Designing a nanobody against a FluMu N-terminal domain-containing protein

The surface covered here is a mostly helical patch in the C-terminal half of a Bacteroidales protein, the Mu-like prophage FluMu N-terminal domain-containing protein. The target sequence may represent just one domain of it.

Target: MKLVVLKPFRDKNDHQTIYKSGDLLTTNDLSRVNDLVKRGMCEITSVDDGNDEKADEKKPETISFQQKEYGLDEVKAALEEIGNPAAKNAGVKGVSKKLDELTEEQAASLSEILNKEV

Starting nanobody: QVQLVESGGGLVQPGGSLRLSCVASGFDVYDYSMNWFRQAPGKEREFVAGVIRGSGRTYYADSVKGRFTVSRDDAKNTVYLQMNSLKPEDTGVYYCKRYERYDYEPLWGQGTQVTVSS

Structure prediction before any mutation:
Amino acid sequence: MKLVVLKPFRDKNDHQTIYKSGDLLTTNDLSRVNDLVKRGMCEITSVDDGNDEKADEKKPETISFQQKEYGLDEVKAALEEIGNPAAKNAGVKGVSKKLDELTEEQAASLSEILNKEV
Amino acid sequence: QVQLVESGGGLVQPGGSLRLSCVASGFDVYDYSMNWFRQAPGKEREFVAGVIRGSGRTYYADSVKGRFTVSRDDAKNTVYLQMNSLKPEDTGVYYCKRYERYDYEPLWGQGTQVTVSS
């Protein structure tokens, strides 16, 4: 069964493996499939079709911060990490507005988190 | 086995001080952003303070800035929250949280009660 990753997440069994939005995940573990789909982390792209073709590669939304491009979900996660989350349903415009309102200290903290490996 | 154990809560008069401890087991606190949250009865958990993985840069909610200090002792694998000038509105259960980017499996302690009352 093939799934497309909708939201980035860390592999349950290998914490150094991170699935990103648009990645393909192949598994026959139906319990894991149900959990990931139920939580909105993945979407089923094919069921036993034998096709190795990559699912539609979604281009993740991006946002500019300090002249660098980042994934929208990446920025929302980093904001949450520093205790300054955007609204749950904020899109590119909402998050961009929040970035413009950051203090210099908050912006430095966010930049540090965004430039660290996960 | 991975866990967080908070301690140091208690009953204190307004204007008093408390120091909370969060002892981590099964991982190094240096590698994760560590946060303090609190929850008053009938309310949602709210962010209080945190320390960024690696650098140890600290950040605070506006309601506690200037009164609370978060710190990390890598040698003791412990995060502290020094609470000064306590007010009745600081009353609640204080939780230590290991931040998990992408919200897959955040780790919480069981909490320690702080009560500020005359």

All structures and binding effects below are computed rather than measured, so they may be mistaken. Numbering runs sequentially along each chain, without an antibody scheme. Every change is in the nanobody, and each step is compared with the parent sequence, meaning the best design so far. The first parent is the starting nanobody, which the modelling cannot place reliably on the target.

Step 1, Y59W+Y99N, is predicted to impair binding. It enlarges an aromatic ring in CDR2 and trades one in CDR3 for a small amide. Neither version has a dependable pose, so contacts cannot explain the result, and the parent sequence stays.

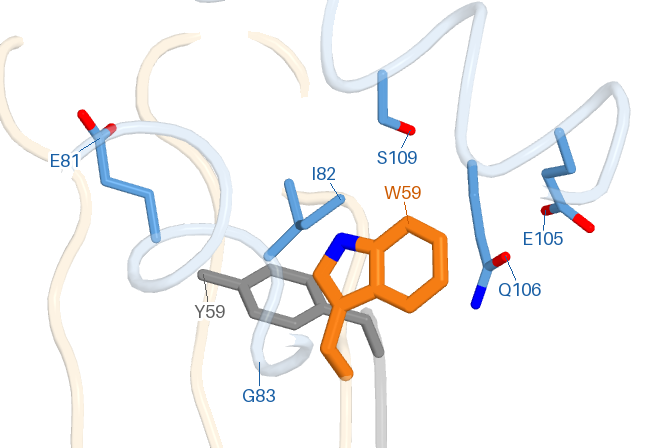
Y59W near target Glu81, Ile82 and Gln106, with the old side chain gray, the new one orange and target residues blue. The close-ups each come from a single predicted structure, whose polar contacts are dashed; the text follows the consensus of the predictions, so the two can differ.

In step 2, R57L+R101W also impairs predicted binding. Two arginines, in CDR2 and CDR3, become hydrophobic. Losing positive charge could be costly against an acidic target, but that is a guess without a settled pose. Neither change is kept.

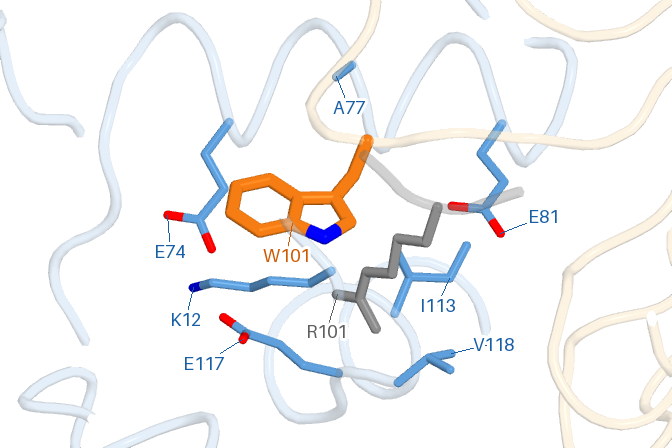
R101W with target Glu74, Ala77 and Glu81.

Step 3 tries R101Y+Y102D+D103T, and the prediction is weaker binding. This CDR3 rewrite removes a positive charge and moves the ring and the acid each one place earlier. The placement remains uncertain, and the variant is dropped.

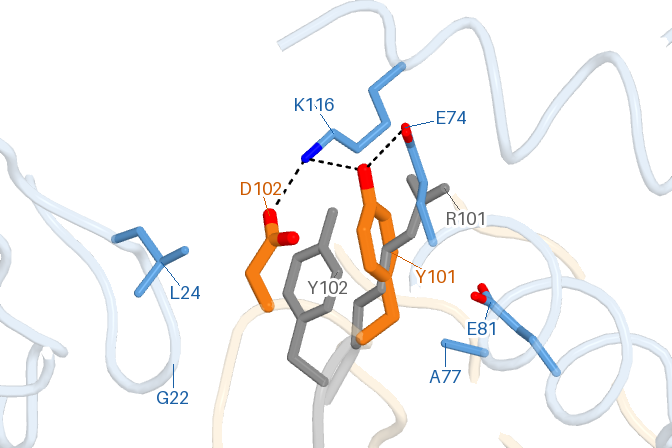
R101Y and Y102D near target Glu74, Ala77 and Glu81, with the old binder laid onto the new pose.

S33Y+Y102S+Y104F, step 4, is expected to impair binding. CDR1 gains bulk, while CDR3 loses a ring at 102 and a hydroxyl at 104. Again there are no trustworthy contacts to interpret, and the starting sequence remains the parent.

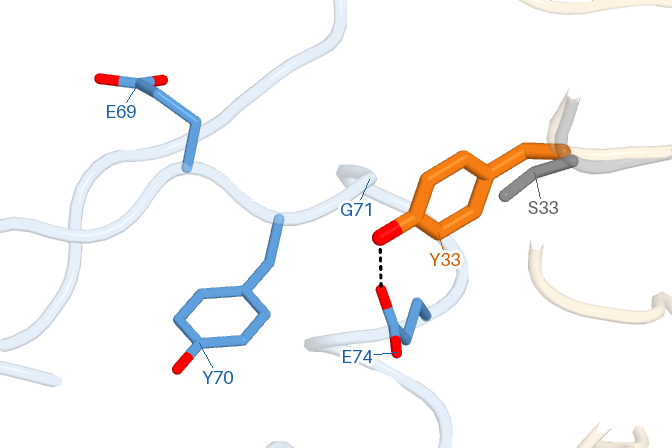
S33Y near target Glu69, Tyr70 and Glu74, with the old binder laid onto the new pose.

Step 5 makes I52L+R53Y in CDR2, which is predicted to improve binding. A defined pose now appears. Leu52 rests against target Glu112 and Ile113, while Tyr53 hydrogen bonds to the backbone of target Glu112 and lies along Lys116. Leucine branches farther from the backbone than isoleucine and may fit this helix better, though the two changes cannot be separated. This becomes the parent sequence.

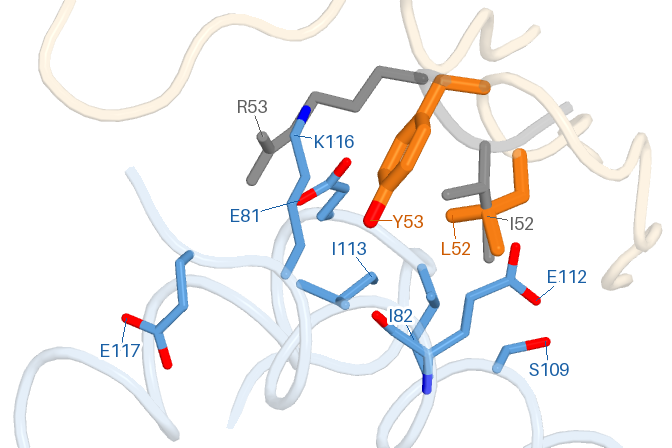
R53Y and I52L with target Glu112, Ile113 and Lys116.

With S55K+R57Y in step 6, predicted binding is impaired. In the parent's CDR2, Ser55 only grazes target Glu112, but Arg57 forms a salt bridge with it and leans on target Ser109. Tyrosine cannot supply that charge pair, and a lysine two positions away apparently does not compensate. The pose becomes uncertain and the pair is discarded.

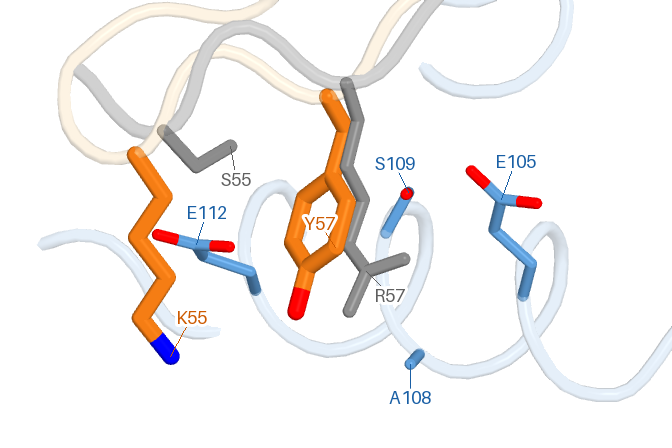
R57Y and S55K with target Ser109 and Glu112.

Step 7, Y53F+R57K+Y59R, is modelled as impairing binding. All three CDR2 positions were in contact: Tyr53 with the backbone of target Glu112, Arg57 with its carboxylate, and Tyr59 with target Ile82. The variant removes a hydroxyl, shortens the basic side chain and puts a charge where a ring met a hydrophobic residue. Any of these could explain why it has no clear pose. The parent stands.

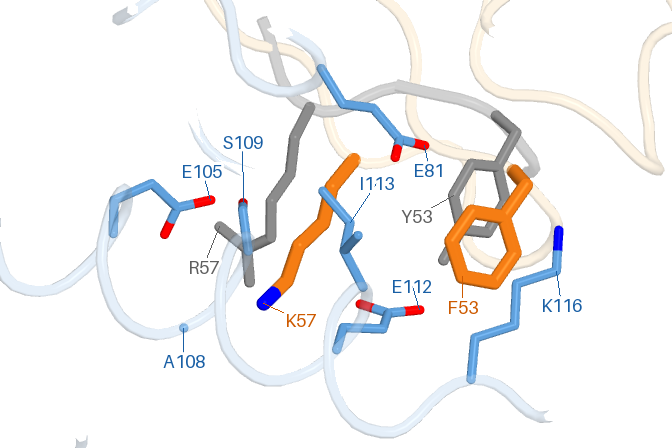
Y53F and R57K with target Ser109, Glu112 and Lys116.

For step 8, Y53M+R57M+Y104E, the prediction is severely impaired binding. Methionines can reproduce neither the Tyr53 hydrogen bond nor the Arg57 salt bridge. In CDR3, Tyr104 had been lying against target Phe9, Lys12, Asp35, Leu36 and Arg39, and glutamate gives up that broad ring surface. No reliable pose survives, and the changes are rejected.

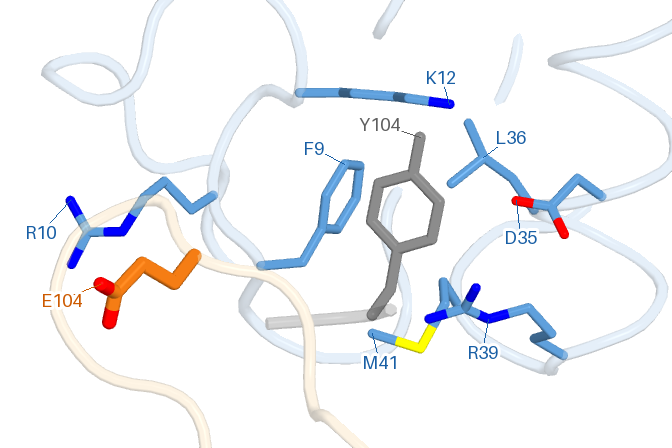
Y104E near target Phe9, Leu36 and Arg39, with the variant laid onto the earlier design's pose.

Step 9 combines T58K+Y104R and is predicted to impair binding. Thr58 in CDR2 had no consistent contact. Arginine at 104 replaces the ring beside target Lys12 and Arg39, where another positive charge might be unwelcome in this pose. The variant cannot be placed with confidence, so the parent is unchanged.

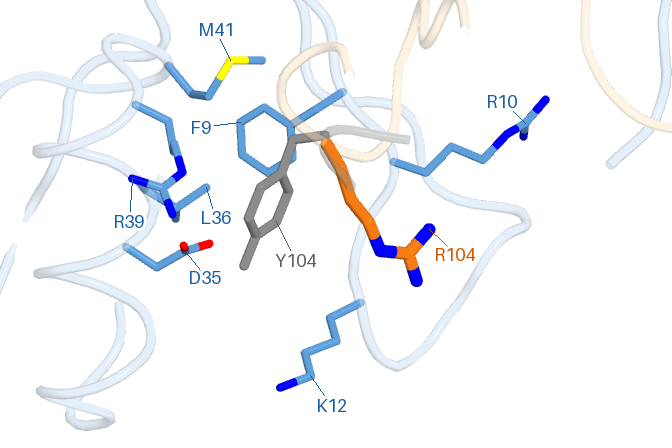
Y104R with target Phe9, Lys12 and Arg39.

Y99F+Y102I in step 10 weakens computed binding. In CDR3, Tyr99 was hydrogen bonded to the backbone of target Ala77 and resting on Glu81. Tyr102 covered target Pro8, Phe9 and Ile18, with a backbone-to-backbone hydrogen bond to Arg10. Losing the hydroxyl at 99 or the flat ring at 102 may be why the pose dissolves. Both tyrosines stay.

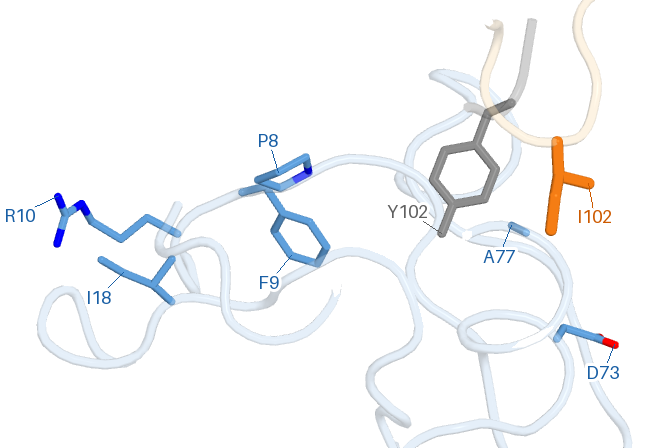
Y102I with target Pro8, Phe9, Arg10 and Ile18.

Step 11 is Y53R+E100D, and it is predicted to improve binding. Position 53 returns to its original arginine, exchanging contacts with target Glu112 and Lys116 for a salt bridge with Glu81. Position 100 in CDR3 makes no lasting contact with either acid. The pose shifts: Tyr99 picks up target Glu80, and Tyr104 leaves target Phe9. The new charge pair is a plausible source of the gain, although it is not tested alone. Both changes enter the parent sequence.

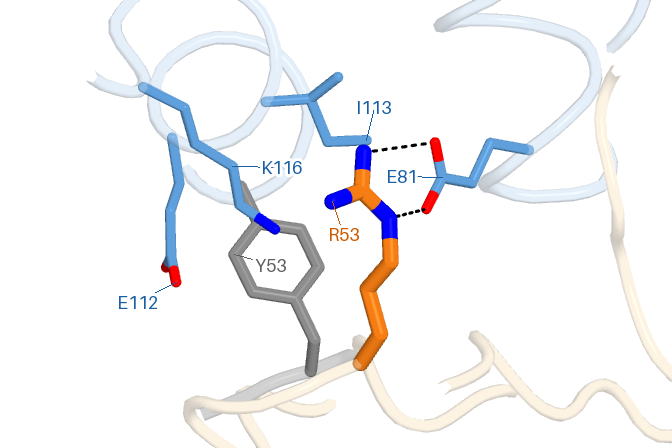
Y53R with target Glu81, Glu112 and Lys116.

A large impairment of binding is predicted for step 12, S33Y+Y99D. Ser33 in CDR1 was hydrogen bonded to target Glu81, a close fit that tyrosine may crowd. Tyr99 bonded to the backbone of target Ala77 and lay across Glu80 and Glu81, so aspartate there would face two like charges. The pose is lost, and the variant is set aside.

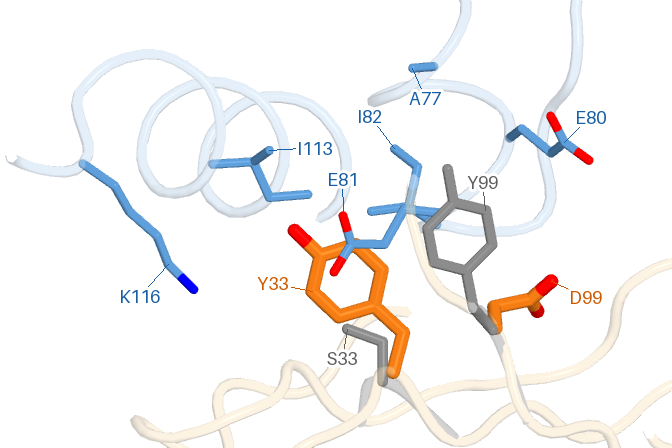
Y99D and S33Y near target Ala77, Glu80 and Glu81, with the variant laid onto the earlier design's pose.

Step 13, N35H+R57K, is predicted to impair binding sharply. Yet His35 in CDR1 keeps the hydrogen bond that Asn35 made to the backbone of target Glu81, and both it and Tyr59 add contact with that residue. Lys57 still pairs with target Glu112 but loses arginine's contact with Ala108 and Ser109. Arginine's flat guanidinium group may therefore matter beyond its charge, though the contacts do not fully explain so large a drop. The parent is retained.

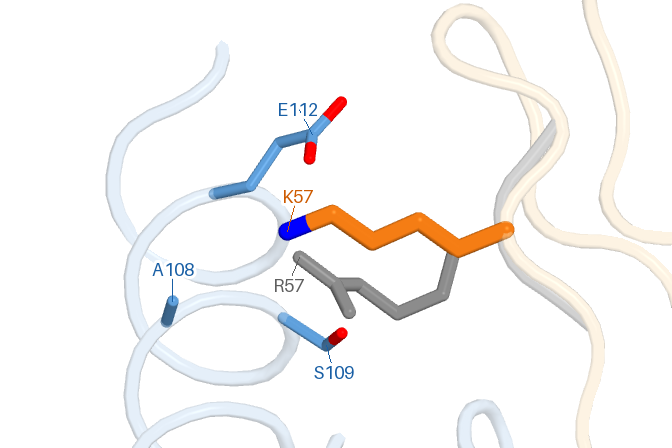
R57K with target Ala108, Ser109 and Glu112, with the old binder laid onto the new pose.

In step 14, R57S+T58K greatly impairs predicted binding, and no dependable pose remains. Thr58 had only brushed target Glu105 and Ser109. The likelier cause is Ser57, which is short and uncharged and cannot replace arginine's salt bridge to target Glu112 or its cover of Ala108 and Ser109. Neither change carries forward.

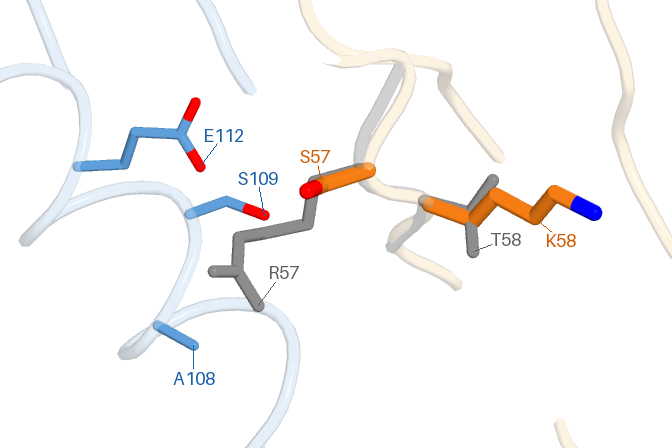
R57S and T58K near target Ala108, Ser109 and Glu112, with the variant laid onto the earlier design's pose.

G54R+T58K+Y104R, step 15, is expected to improve binding. In CDR2, Arg54 just reaches target Val118 where glycine had no regular contact, and Lys58 skims target Glu105. Tyr104 had no stable partner in this parent, whereas Arg104 forms a salt bridge with target Glu80. Leu52 adds target Ser109 and Val118, Arg57 settles against Glu112, and Arg101 leaves target Ala77. Two of these changes fared poorly in step 9, so the shifted pose, with position 104 now able to reach an acid, may make the difference, as may Arg54. All three join the parent sequence.

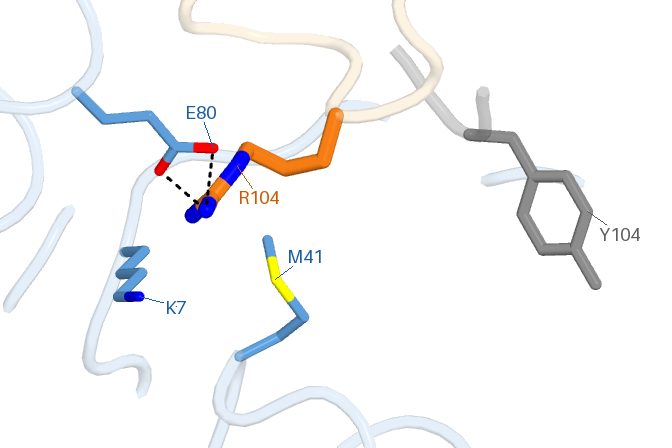
Y104R with target Lys7, Met41 and Glu80, with the old binder laid onto the new pose.

Step 16 brings L52I+Y99F+R104P, with predicted binding heavily impaired. Leu52 was nestled among target Ser109, Glu112, Ile113 and Val118, Tyr99 lay on target Glu80 and Glu81, and Arg104 paired with Glu80. The changes reshape the first, strip a hydroxyl from the second and remove the charge from the third while stiffening CDR3. The pose becomes unreliable, with no single change identifiable as the cause. The parent holds.

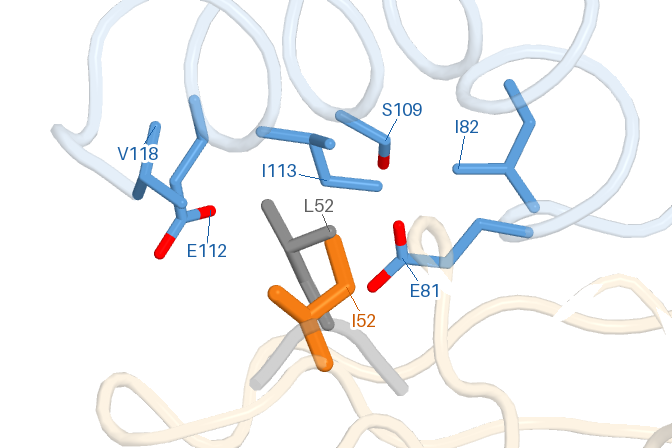
L52I with target Ser109, Glu112, Ile113 and Val118.

For step 17, D103N+P106D, the modelling predicts improved binding. Neither CDR3 position touches the target consistently, before or after. Elsewhere, framework Phe47 gains contact with target Asn84, Tyr99 hydrogen bonds to target Glu80, and Arg104 adds a salt bridge to target Asp73. The effect looks indirect: moving an acid and releasing a proline may let the loop present its other side chains better. This is the new parent sequence.

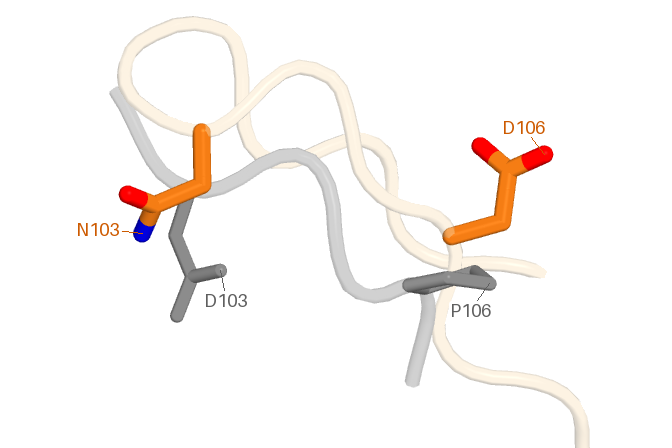
D103N and P106D, with no target residue close enough to be drawn.

Step 18, R57Y+Y59N, is predicted to impair binding severely. Tyrosine at 57 cannot keep the salt bridge to target Glu112, and asparagine is probably too small to replace the Tyr59 ring spread over target Ile82, Glu105, Gln106 and Ser109. The variant has no convincing pose and is not kept.

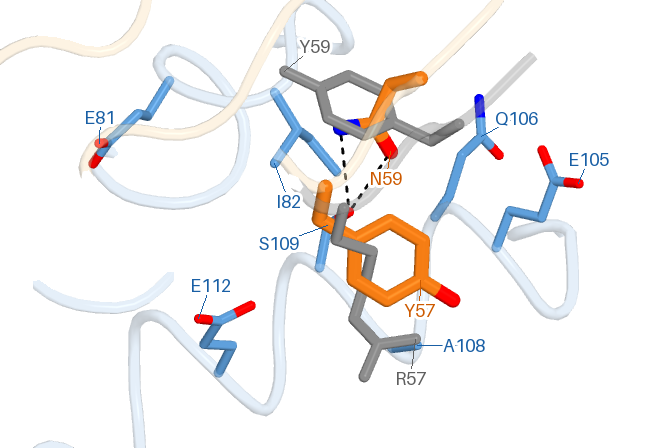
R57Y and Y59N with target Ile82, Gln106, Ser109 and Glu112.

The best design overall comes from step 17 and carries I52L+G54R+T58K+E100D+D103N+Y104R+P106D. It has a confidently modelled interface and is predicted to bind far better than the starting nanobody.

Final nanobody: QVQLVESGGGLVQPGGSLRLSCVASGFDVYDYSMNWFRQAPGKEREFVAGVLRRSGRKYYADSVKGRFTVSRDDAKNTVYLQMNSLKPEDTGVYYCKRYDRYNREDLWGQGTQVTVSS

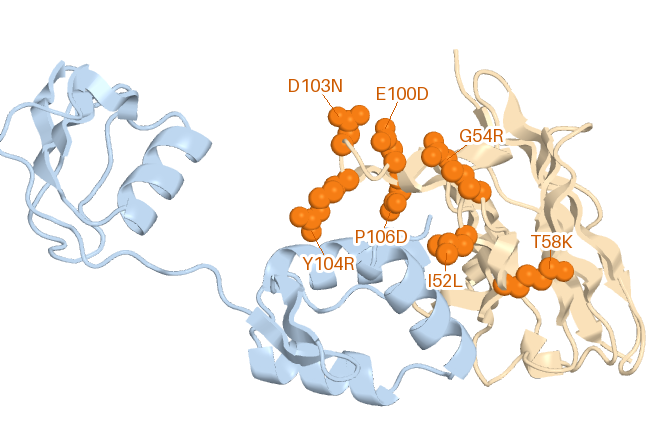
The whole final complex, with the target pale blue, the binder pale orange and side chains that differ from the start shown as orange spheres.

For this target, the predictions favor arginines that reach its helical acids: nanobody Arg53 to Glu81, Arg57 to Glu112, and Arg104 to Asp73 and Glu80. Small polar side chains complete that network, with nanobody Ser33 and Asn35 hydrogen bonding to target Glu81 and Ser55 to Glu112. Between the charges, they favor nanobody Leu52 against target Ile113 and Val118, Tyr59 over target Ile82, and Tyr99 offering both a ring and a hydrogen bond near target Ala77, Glu80 and Glu81. Framework Phe37 and Phe47 cover the target loop at Gly83.

The predictions argue against replacing nanobody Arg57, even with lysine, and against losing Tyr59 or Tyr99, adding bulk at 33 or 35, or placing an acid at 99 beside the target's glutamates. Since changes always came in groups, these preferences are inferences, best supported at 57 and 99, where every variant with a replacement is predicted to bind more weakly than its parent.